Interviewer: The target is a histidine kinase from Methylobacteriaceae, possibly just one domain: MTAHEIVDLNRARAALARQCHAITKRMGAIDLAPVSMAEDLTRILLAIEAVDRALVVAGHPYLPPELQAGT

The starting design is a 94-residue minibinder: SEIEAYKKAISESYKILKKMSDIAAEAVKSGELKPEFVVPEIERVSEMLEVLERFKEIVEEEEEGEEDEEVIEELEEIIEDAKNLIKKLKKLIS

Computed backbone of the complex, before any changes:
């Protein structure tokens, strides 16, 4: 896996993580969210799992940006 | 039935999170993964916990009793499991 492909996976993962966060916040704010919203969350989590697994196989496990910052 | 369908979907999401978290935890214990790489798992389980607690509050507000009591009990079990999972994951990075 090339360095460019690793950057693309990290970018995709960040986008998926933003969607995951937005959905969970919206579900927590609604009296009863639609079932389809919970199902979308499941699909997003599966996609994140797939990206994270690919990064582990490549030897470059995902590191959150806050942990990437220097001392 | 809408409550039951929602519970089923959320329960499935939690099962996926638990699987992902268990895989990451085992990789940390075996030395294949550095401990800081479980932070994303902690974040995801914490977000799911907020959703689970909010859903339980919604079901409790109905105060209809009988069929909703079983849903509440199942949610309490999942919430407790999620809290314990967060504690386990946090121990890996402390």
């Amino acid at each position: 896996m090339t360095a460019h492909e690793i950057v693309d996976l990290n970018r995709a993962r960040a986008a998926l993580a933003r969607q995951c966060h937005a959905i969970t916040k919206r579900m927590g704010a609604i009296d009863l969210a639609p079932v389809s919203m919970a199902e979308d969350l499941t699909r997003i989590l599966l996609a994140i799992e797939a990206v994270d697994r690919a990064l582990v196989v490549a030897g470059h496990p995902y590191l959150p940006p806050e942990l990437q910052a220097g001392t | 039935s809408e409550i039951e369908a929602y519970k089923k979907a959320i329960s499935e999401s939690y099962k996926i999170l638990k699987k992902m978290s268990d895989i990451a935890a085992e990789a940390v214990k075996s030395g294949e993964l550095k401990p800081e790489f479980v932070v994303p798992e902690i974040e995801r389980v914490s977000e799911m916990l907020e959703v689970l607690e909010r859903f339980k509050e919604i079901v409790e507000e109905e105060e209809e009793g009988e069929e909703d009591e079983e849903v509440i009990e199942e949610l309490e079990e999942i919430i407790e499991d999620a809290k314990n999972l967060i504690k386990k994951l946090k121990k890996l990075i402390s």

Where is the site?

Designer: It is mostly helical, with hydrophobic target residues such as Met27, Leu41 and Leu45, charged ones such as Arg13 and Glu49, and loops around Asp31 and Pro64. All structures and binding outcomes here are computed estimates, and none has been measured. The starting design has no reliably predicted placement on the target.

Interviewer: What happens with Lys19→Tyr in the binder's first helix and Phe55→Tyr in its second?

Designer: The pair is predicted to weaken binding. Neither design docks convincingly, so contacts cannot say why.

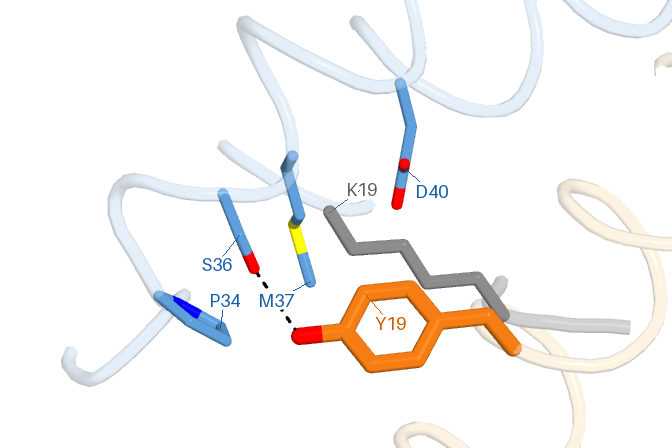
Lys19→Tyr near target Pro34, Ser36, Met37 and Asp40, with the old binder overlaid on the new pose (old side chain gray, new orange, target blue). Here and below, any dashes link polar atoms that lie close in one sampled model; a bond that most other predictions lack is treated as absent in the text.

Interviewer: And Phe37→Gln, Val39→Leu and Pro40→Arg, in the second helix?

Designer: Predicted binding is about unchanged, so the starting design stays. This mutant does find a placement: Gln37 hydrogen-bonds to the target's Tyr62 backbone, and Arg40 forms a salt bridge with target Glu66. Leu39 makes no consistent contact.

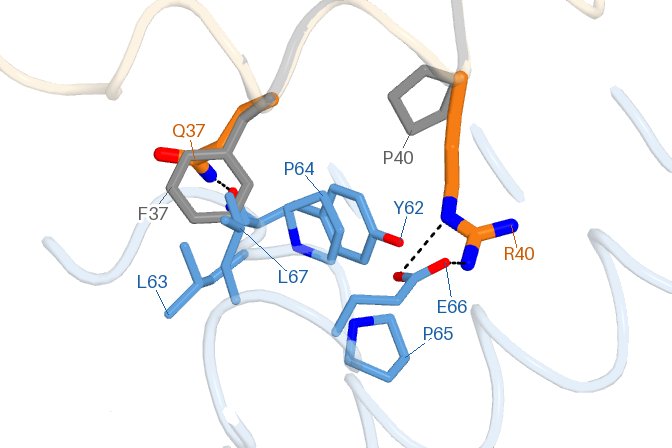
Phe37→Gln and Pro40→Arg by target Tyr62 through Leu67, with the old binder overlaid on the new pose.

Interviewer: What about Lys19→Tyr alone?

Designer: It leaves predicted binding much the same, with docking still uncertain. That suggests the earlier loss involves Phe55→Tyr, alone or in combination.

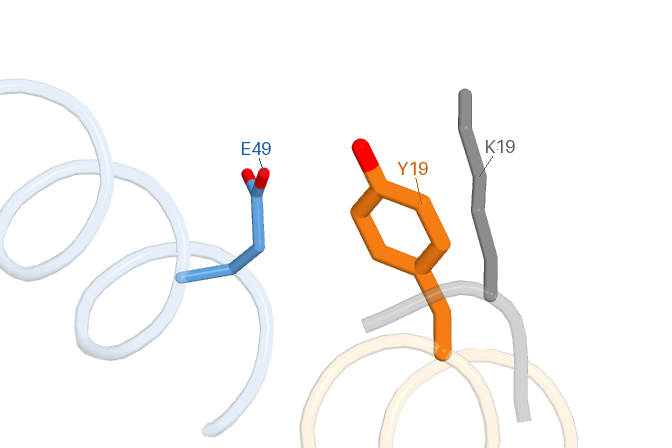
Lys19→Tyr with target Glu49.

Interviewer: How does Arg44→Met fare in the second helix?

Designer: It is predicted to strengthen binding, and this mutant becomes the current lead. The binder now has a credible placement, with Met44 against target Cys20. An uncharged, flexible side chain plausibly suits that largely nonpolar patch better than arginine.

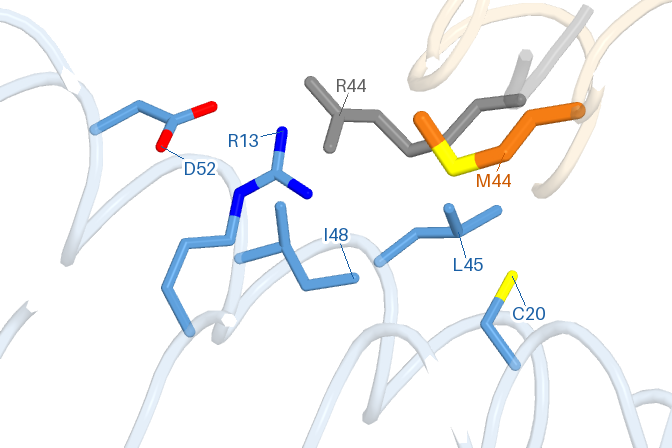
Arg44→Met among target Arg13, Cys20, Leu45, Ile48 and Asp52.

Interviewer: Further along that helix, what does Glu47→Thr do?

Designer: The prediction is weaker binding. Glu47 hydrogen-bonds to target His21 and Thr24, whereas threonine, probably too short, merely touches Thr24. A new hydrogen bond from binder Arg54 to the target's Gly28 backbone apparently fails to compensate.

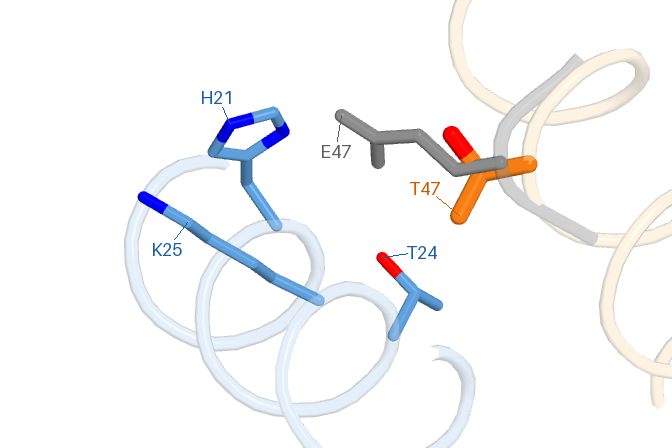
Glu47→Thr beside target His21, Thr24 and Lys25.

Interviewer: And Ser13→Phe in the first helix?

Designer: That is predicted to weaken binding. Serine hydrogen-bonds to target Thr42, including its backbone. Phenylalanine trades those bonds for contact with target Cys20, Leu41 and Leu45, while binder Ala5 and Ala9 lose their contacts. The ring may wedge the helix away.

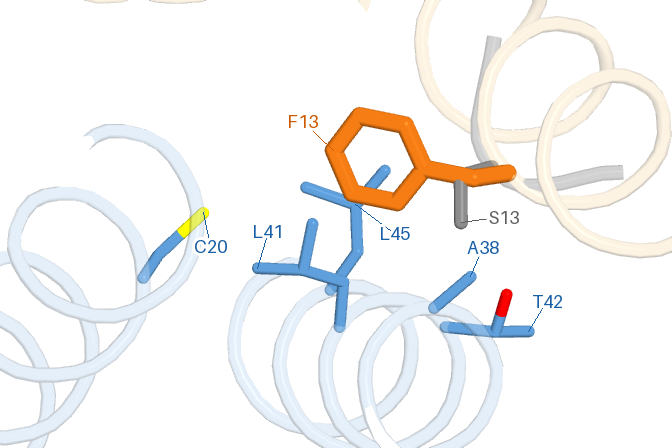
Ser13→Phe among target Cys20, Ala38, Leu41, Thr42 and Leu45.

Interviewer: What about Glu12→Leu with Phe37→Leu, one in each helix?

Designer: Together they are expected to weaken binding. Position 12 still touches target Thr42, and position 37 still meets target Leu63, Pro64 and Leu67, so the contacts single out no cause.

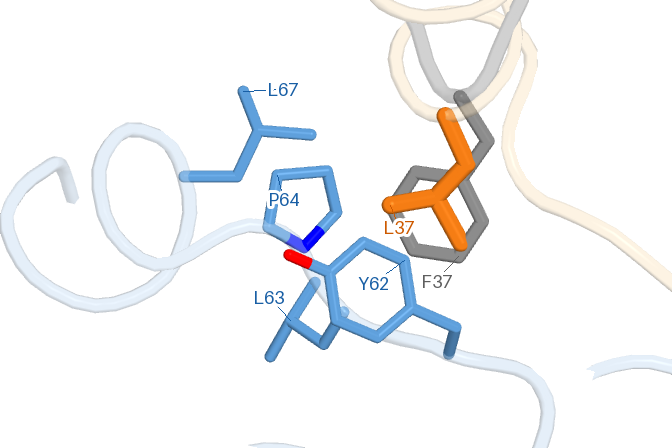
Phe37→Leu near target Tyr62, Leu63, Pro64 and Leu67.

Interviewer: Suppose the first helix takes Ala9→Tyr, Lys19→Arg and Ile23→Met.

Designer: The trio is predicted to strengthen binding and joins the current lead. Tyr9 extends alanine's contact with target Ala38 to Val35 and Glu39. Arg19 keeps the salt bridge to target Glu49, though near the like-charged Arg53. Met23 reaches target Asp52, Arg53 and Val56, where isoleucine had no stable partner. Broader coverage probably helps, but no single mutation can take the credit.

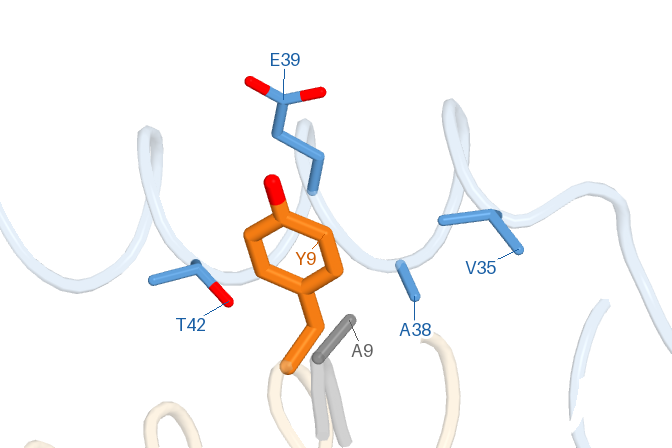
Ala9→Tyr with target Val35, Ala38, Glu39 and Thr42.

Interviewer: What does Ile10→Phe do in that helix?

Designer: Predicted binding hardly moves, so isoleucine stays. The ring keeps target Met27 and adds Ala38, but binder Tyr6 shifts partners and Ser13 loses some contacts. Gains and losses may cancel.

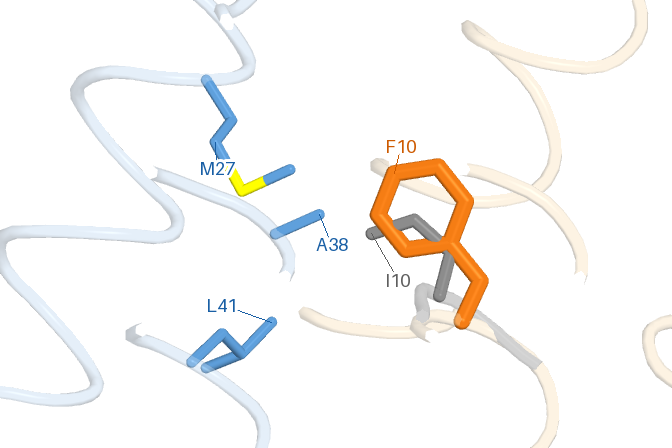
Ile10→Phe near target Met27, Ala38 and Leu41.

Interviewer: And Val51→Leu in the second helix?

Designer: This mutation is predicted to strengthen binding, and it is kept. Both residues rest on target Thr24 and Met27, so the longer leucine may simply fill the space better. The gain comes even though binder Glu47 loses its hydrogen bond to Thr24.

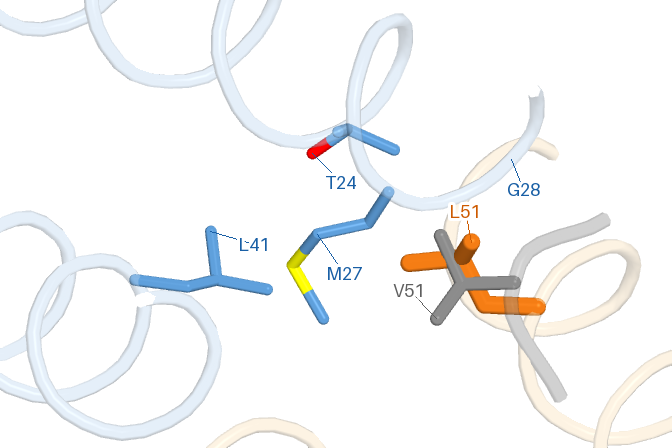
Val51→Leu among target Thr24, Met27, Gly28 and Leu41.

Interviewer: How about Glu41→Asp, also in the second helix?

Designer: There is no real change in predicted binding, and glutamate remains. The shorter aspartate gives up a salt bridge with target Arg13 but also escapes the like-charged Asp52, perhaps an even trade.

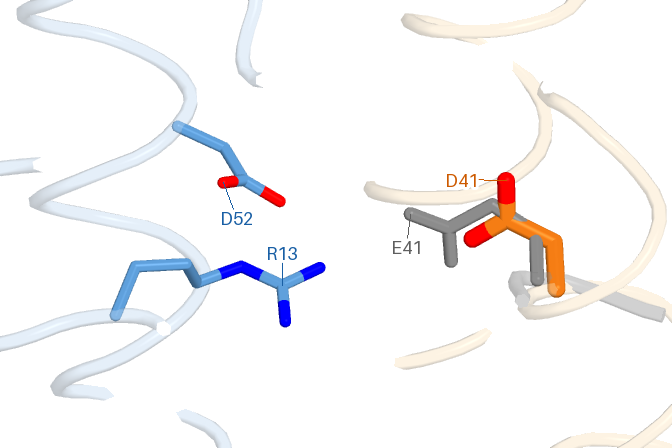
Glu41→Asp with target Arg13 and Asp52.

Interviewer: What comes of combining Ser13→Phe, Met23→Tyr and Pro40→Glu?

Designer: That mutant is predicted to weaken binding sharply. Phe13 again forfeits the hydrogen bonds to target Thr42, and Tyr23 keeps only Val56 of methionine's target partners. Glu40 pairs with target Arg13, but binder Glu41 loses that bridge. Phe13 is a suspect, given its effect alone, though it may not explain the whole drop.

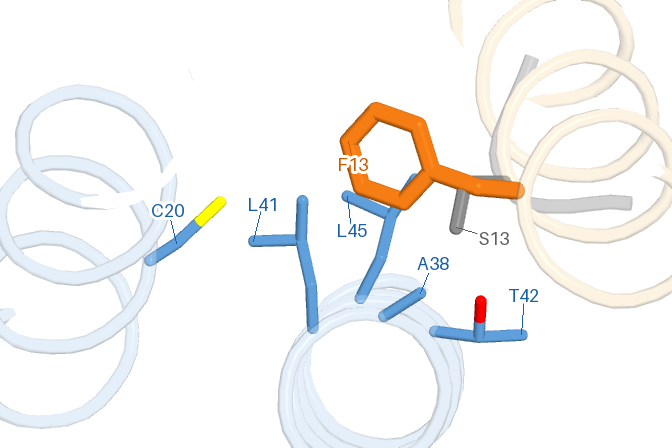
Ser13→Phe with target Cys20, Ala38, Leu41, Thr42 and Leu45.

Interviewer: And Pro40→Glu with Ile58→His, both in the second helix?

Designer: Stronger binding is predicted, and both enter the current lead. Position 40 swaps contact with target Pro64 for a salt bridge to Arg13. Isoleucine only leaned on target Asp31, whereas histidine hydrogen-bonds to it and also touches Leu32, although binder Arg54 loses its bridge to Asp31. Both new residues offer polar partners to target charges, but their contributions cannot be separated.

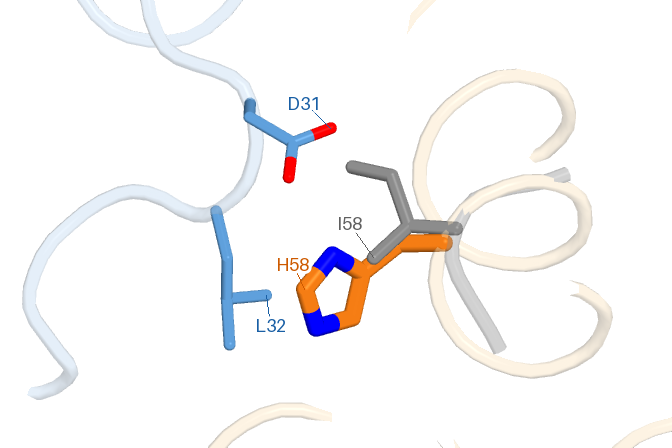
Ile58→His beside target Asp31 and Leu32.

Interviewer: What about nearby Arg54→Lys?

Designer: Binding is predicted to hold steady, so arginine stays. Lysine loses the hydrogen bond to the target's Gly28 backbone but touches Gly28 and Asp31, suggesting that bond is dispensable.

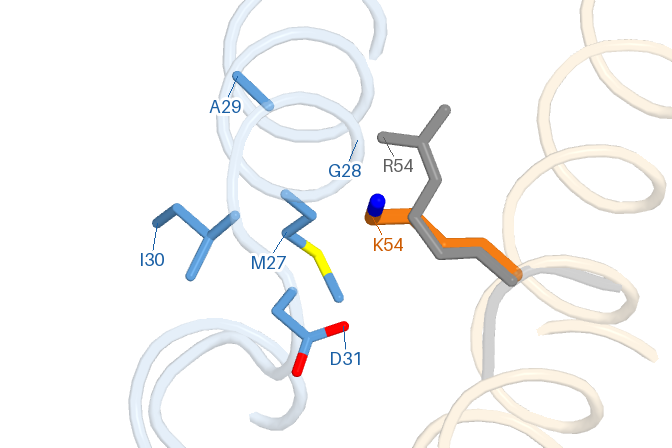
Arg54→Lys alongside target Met27 through Asp31.

Interviewer: And Ala5→Lys, near the binder's N terminus?

Designer: It makes little difference to predicted binding and is not kept. Either residue touches only target Val35, and the added charge finds no partner.

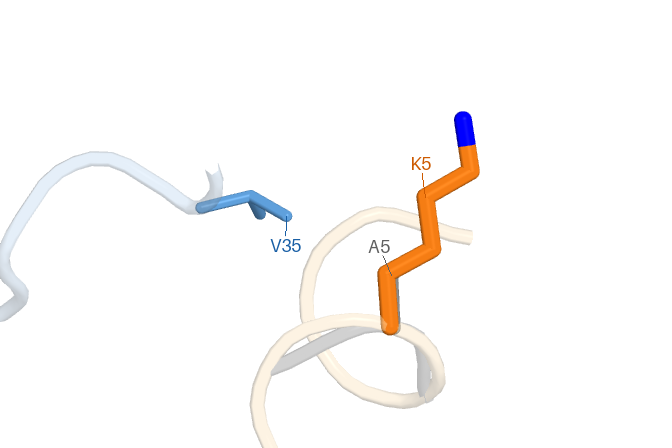
Ala5→Lys next to target Val35.

Interviewer: What does Ile16→Val do in the first helix?

Designer: Predicted binding stays roughly level, and isoleucine is retained. Valine reaches the same target residues, Leu45, Leu46 and Glu49, so the missing carbon seems to matter little.

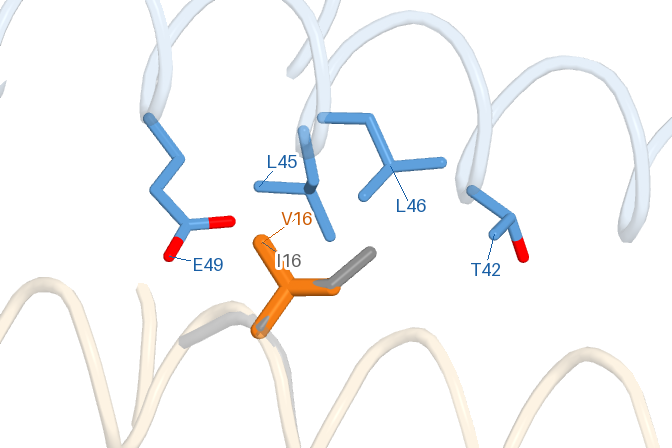
Ile16→Val among target Thr42, Leu45, Leu46 and Glu49.

Interviewer: Which design comes out best overall?

Designer: The one carrying Ala9→Tyr, Lys19→Arg, Ile23→Met, Pro40→Glu, Arg44→Met, Val51→Leu and Ile58→His. It is predicted to bind far more strongly than the start, with a confidently modelled interface: SEIEAYKKYISESYKILKRMSDMAAEAVKSGELKPEFVVEEIEMVSEMLELLERFKEHVEEEEEGEEDEEVIEELEEIIEDAKNLIKKLKKLIS

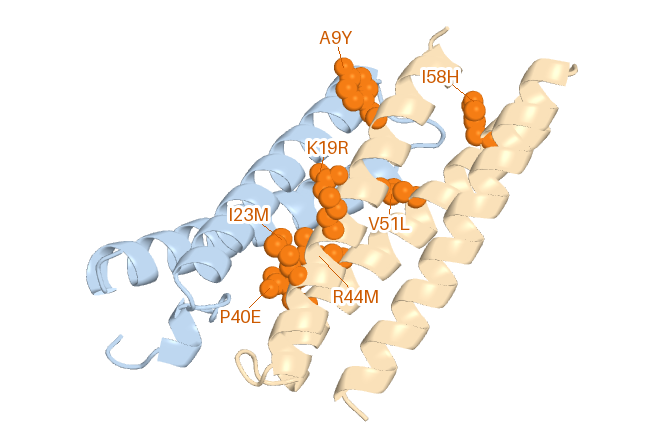
The final complex, with the target pale blue, the binder pale orange and side chains that differ from the start as orange spheres.

Interviewer: So what does this target want from a binder?

Designer: The predictions favor two helices combining nonpolar packing with well-placed polar groups. On the binder's first helix, that means aromatic Tyr6 and Tyr9 around target Ala38, a small hydrogen-bonding Ser13 at target Thr42, and hydrophobic residues at 16, 17 and 20 over target Leu45, Leu46 and Ile48. Binder Arg19 supplies a positive charge for target Glu49, and flexible Met23 reaches target Asp52 and Arg53.

On the second helix, they favor leucine at 51 over target Thr24 and Met27, and methionine over arginine at 44, although Met44 shows no steady contact in the final model. Binder Glu47 reaches target His21, acidic residues at 40 and 41 face target Arg13, and His58 bonds to target Asp31. Support for positions 9, 19, 23, 40 and 58 comes only from combined mutations, and 6, 17 and 20 are untested.

The predictions argue against a bulky ring at 13, shortening Glu47 to threonine, and pairing leucines at 12 and 37.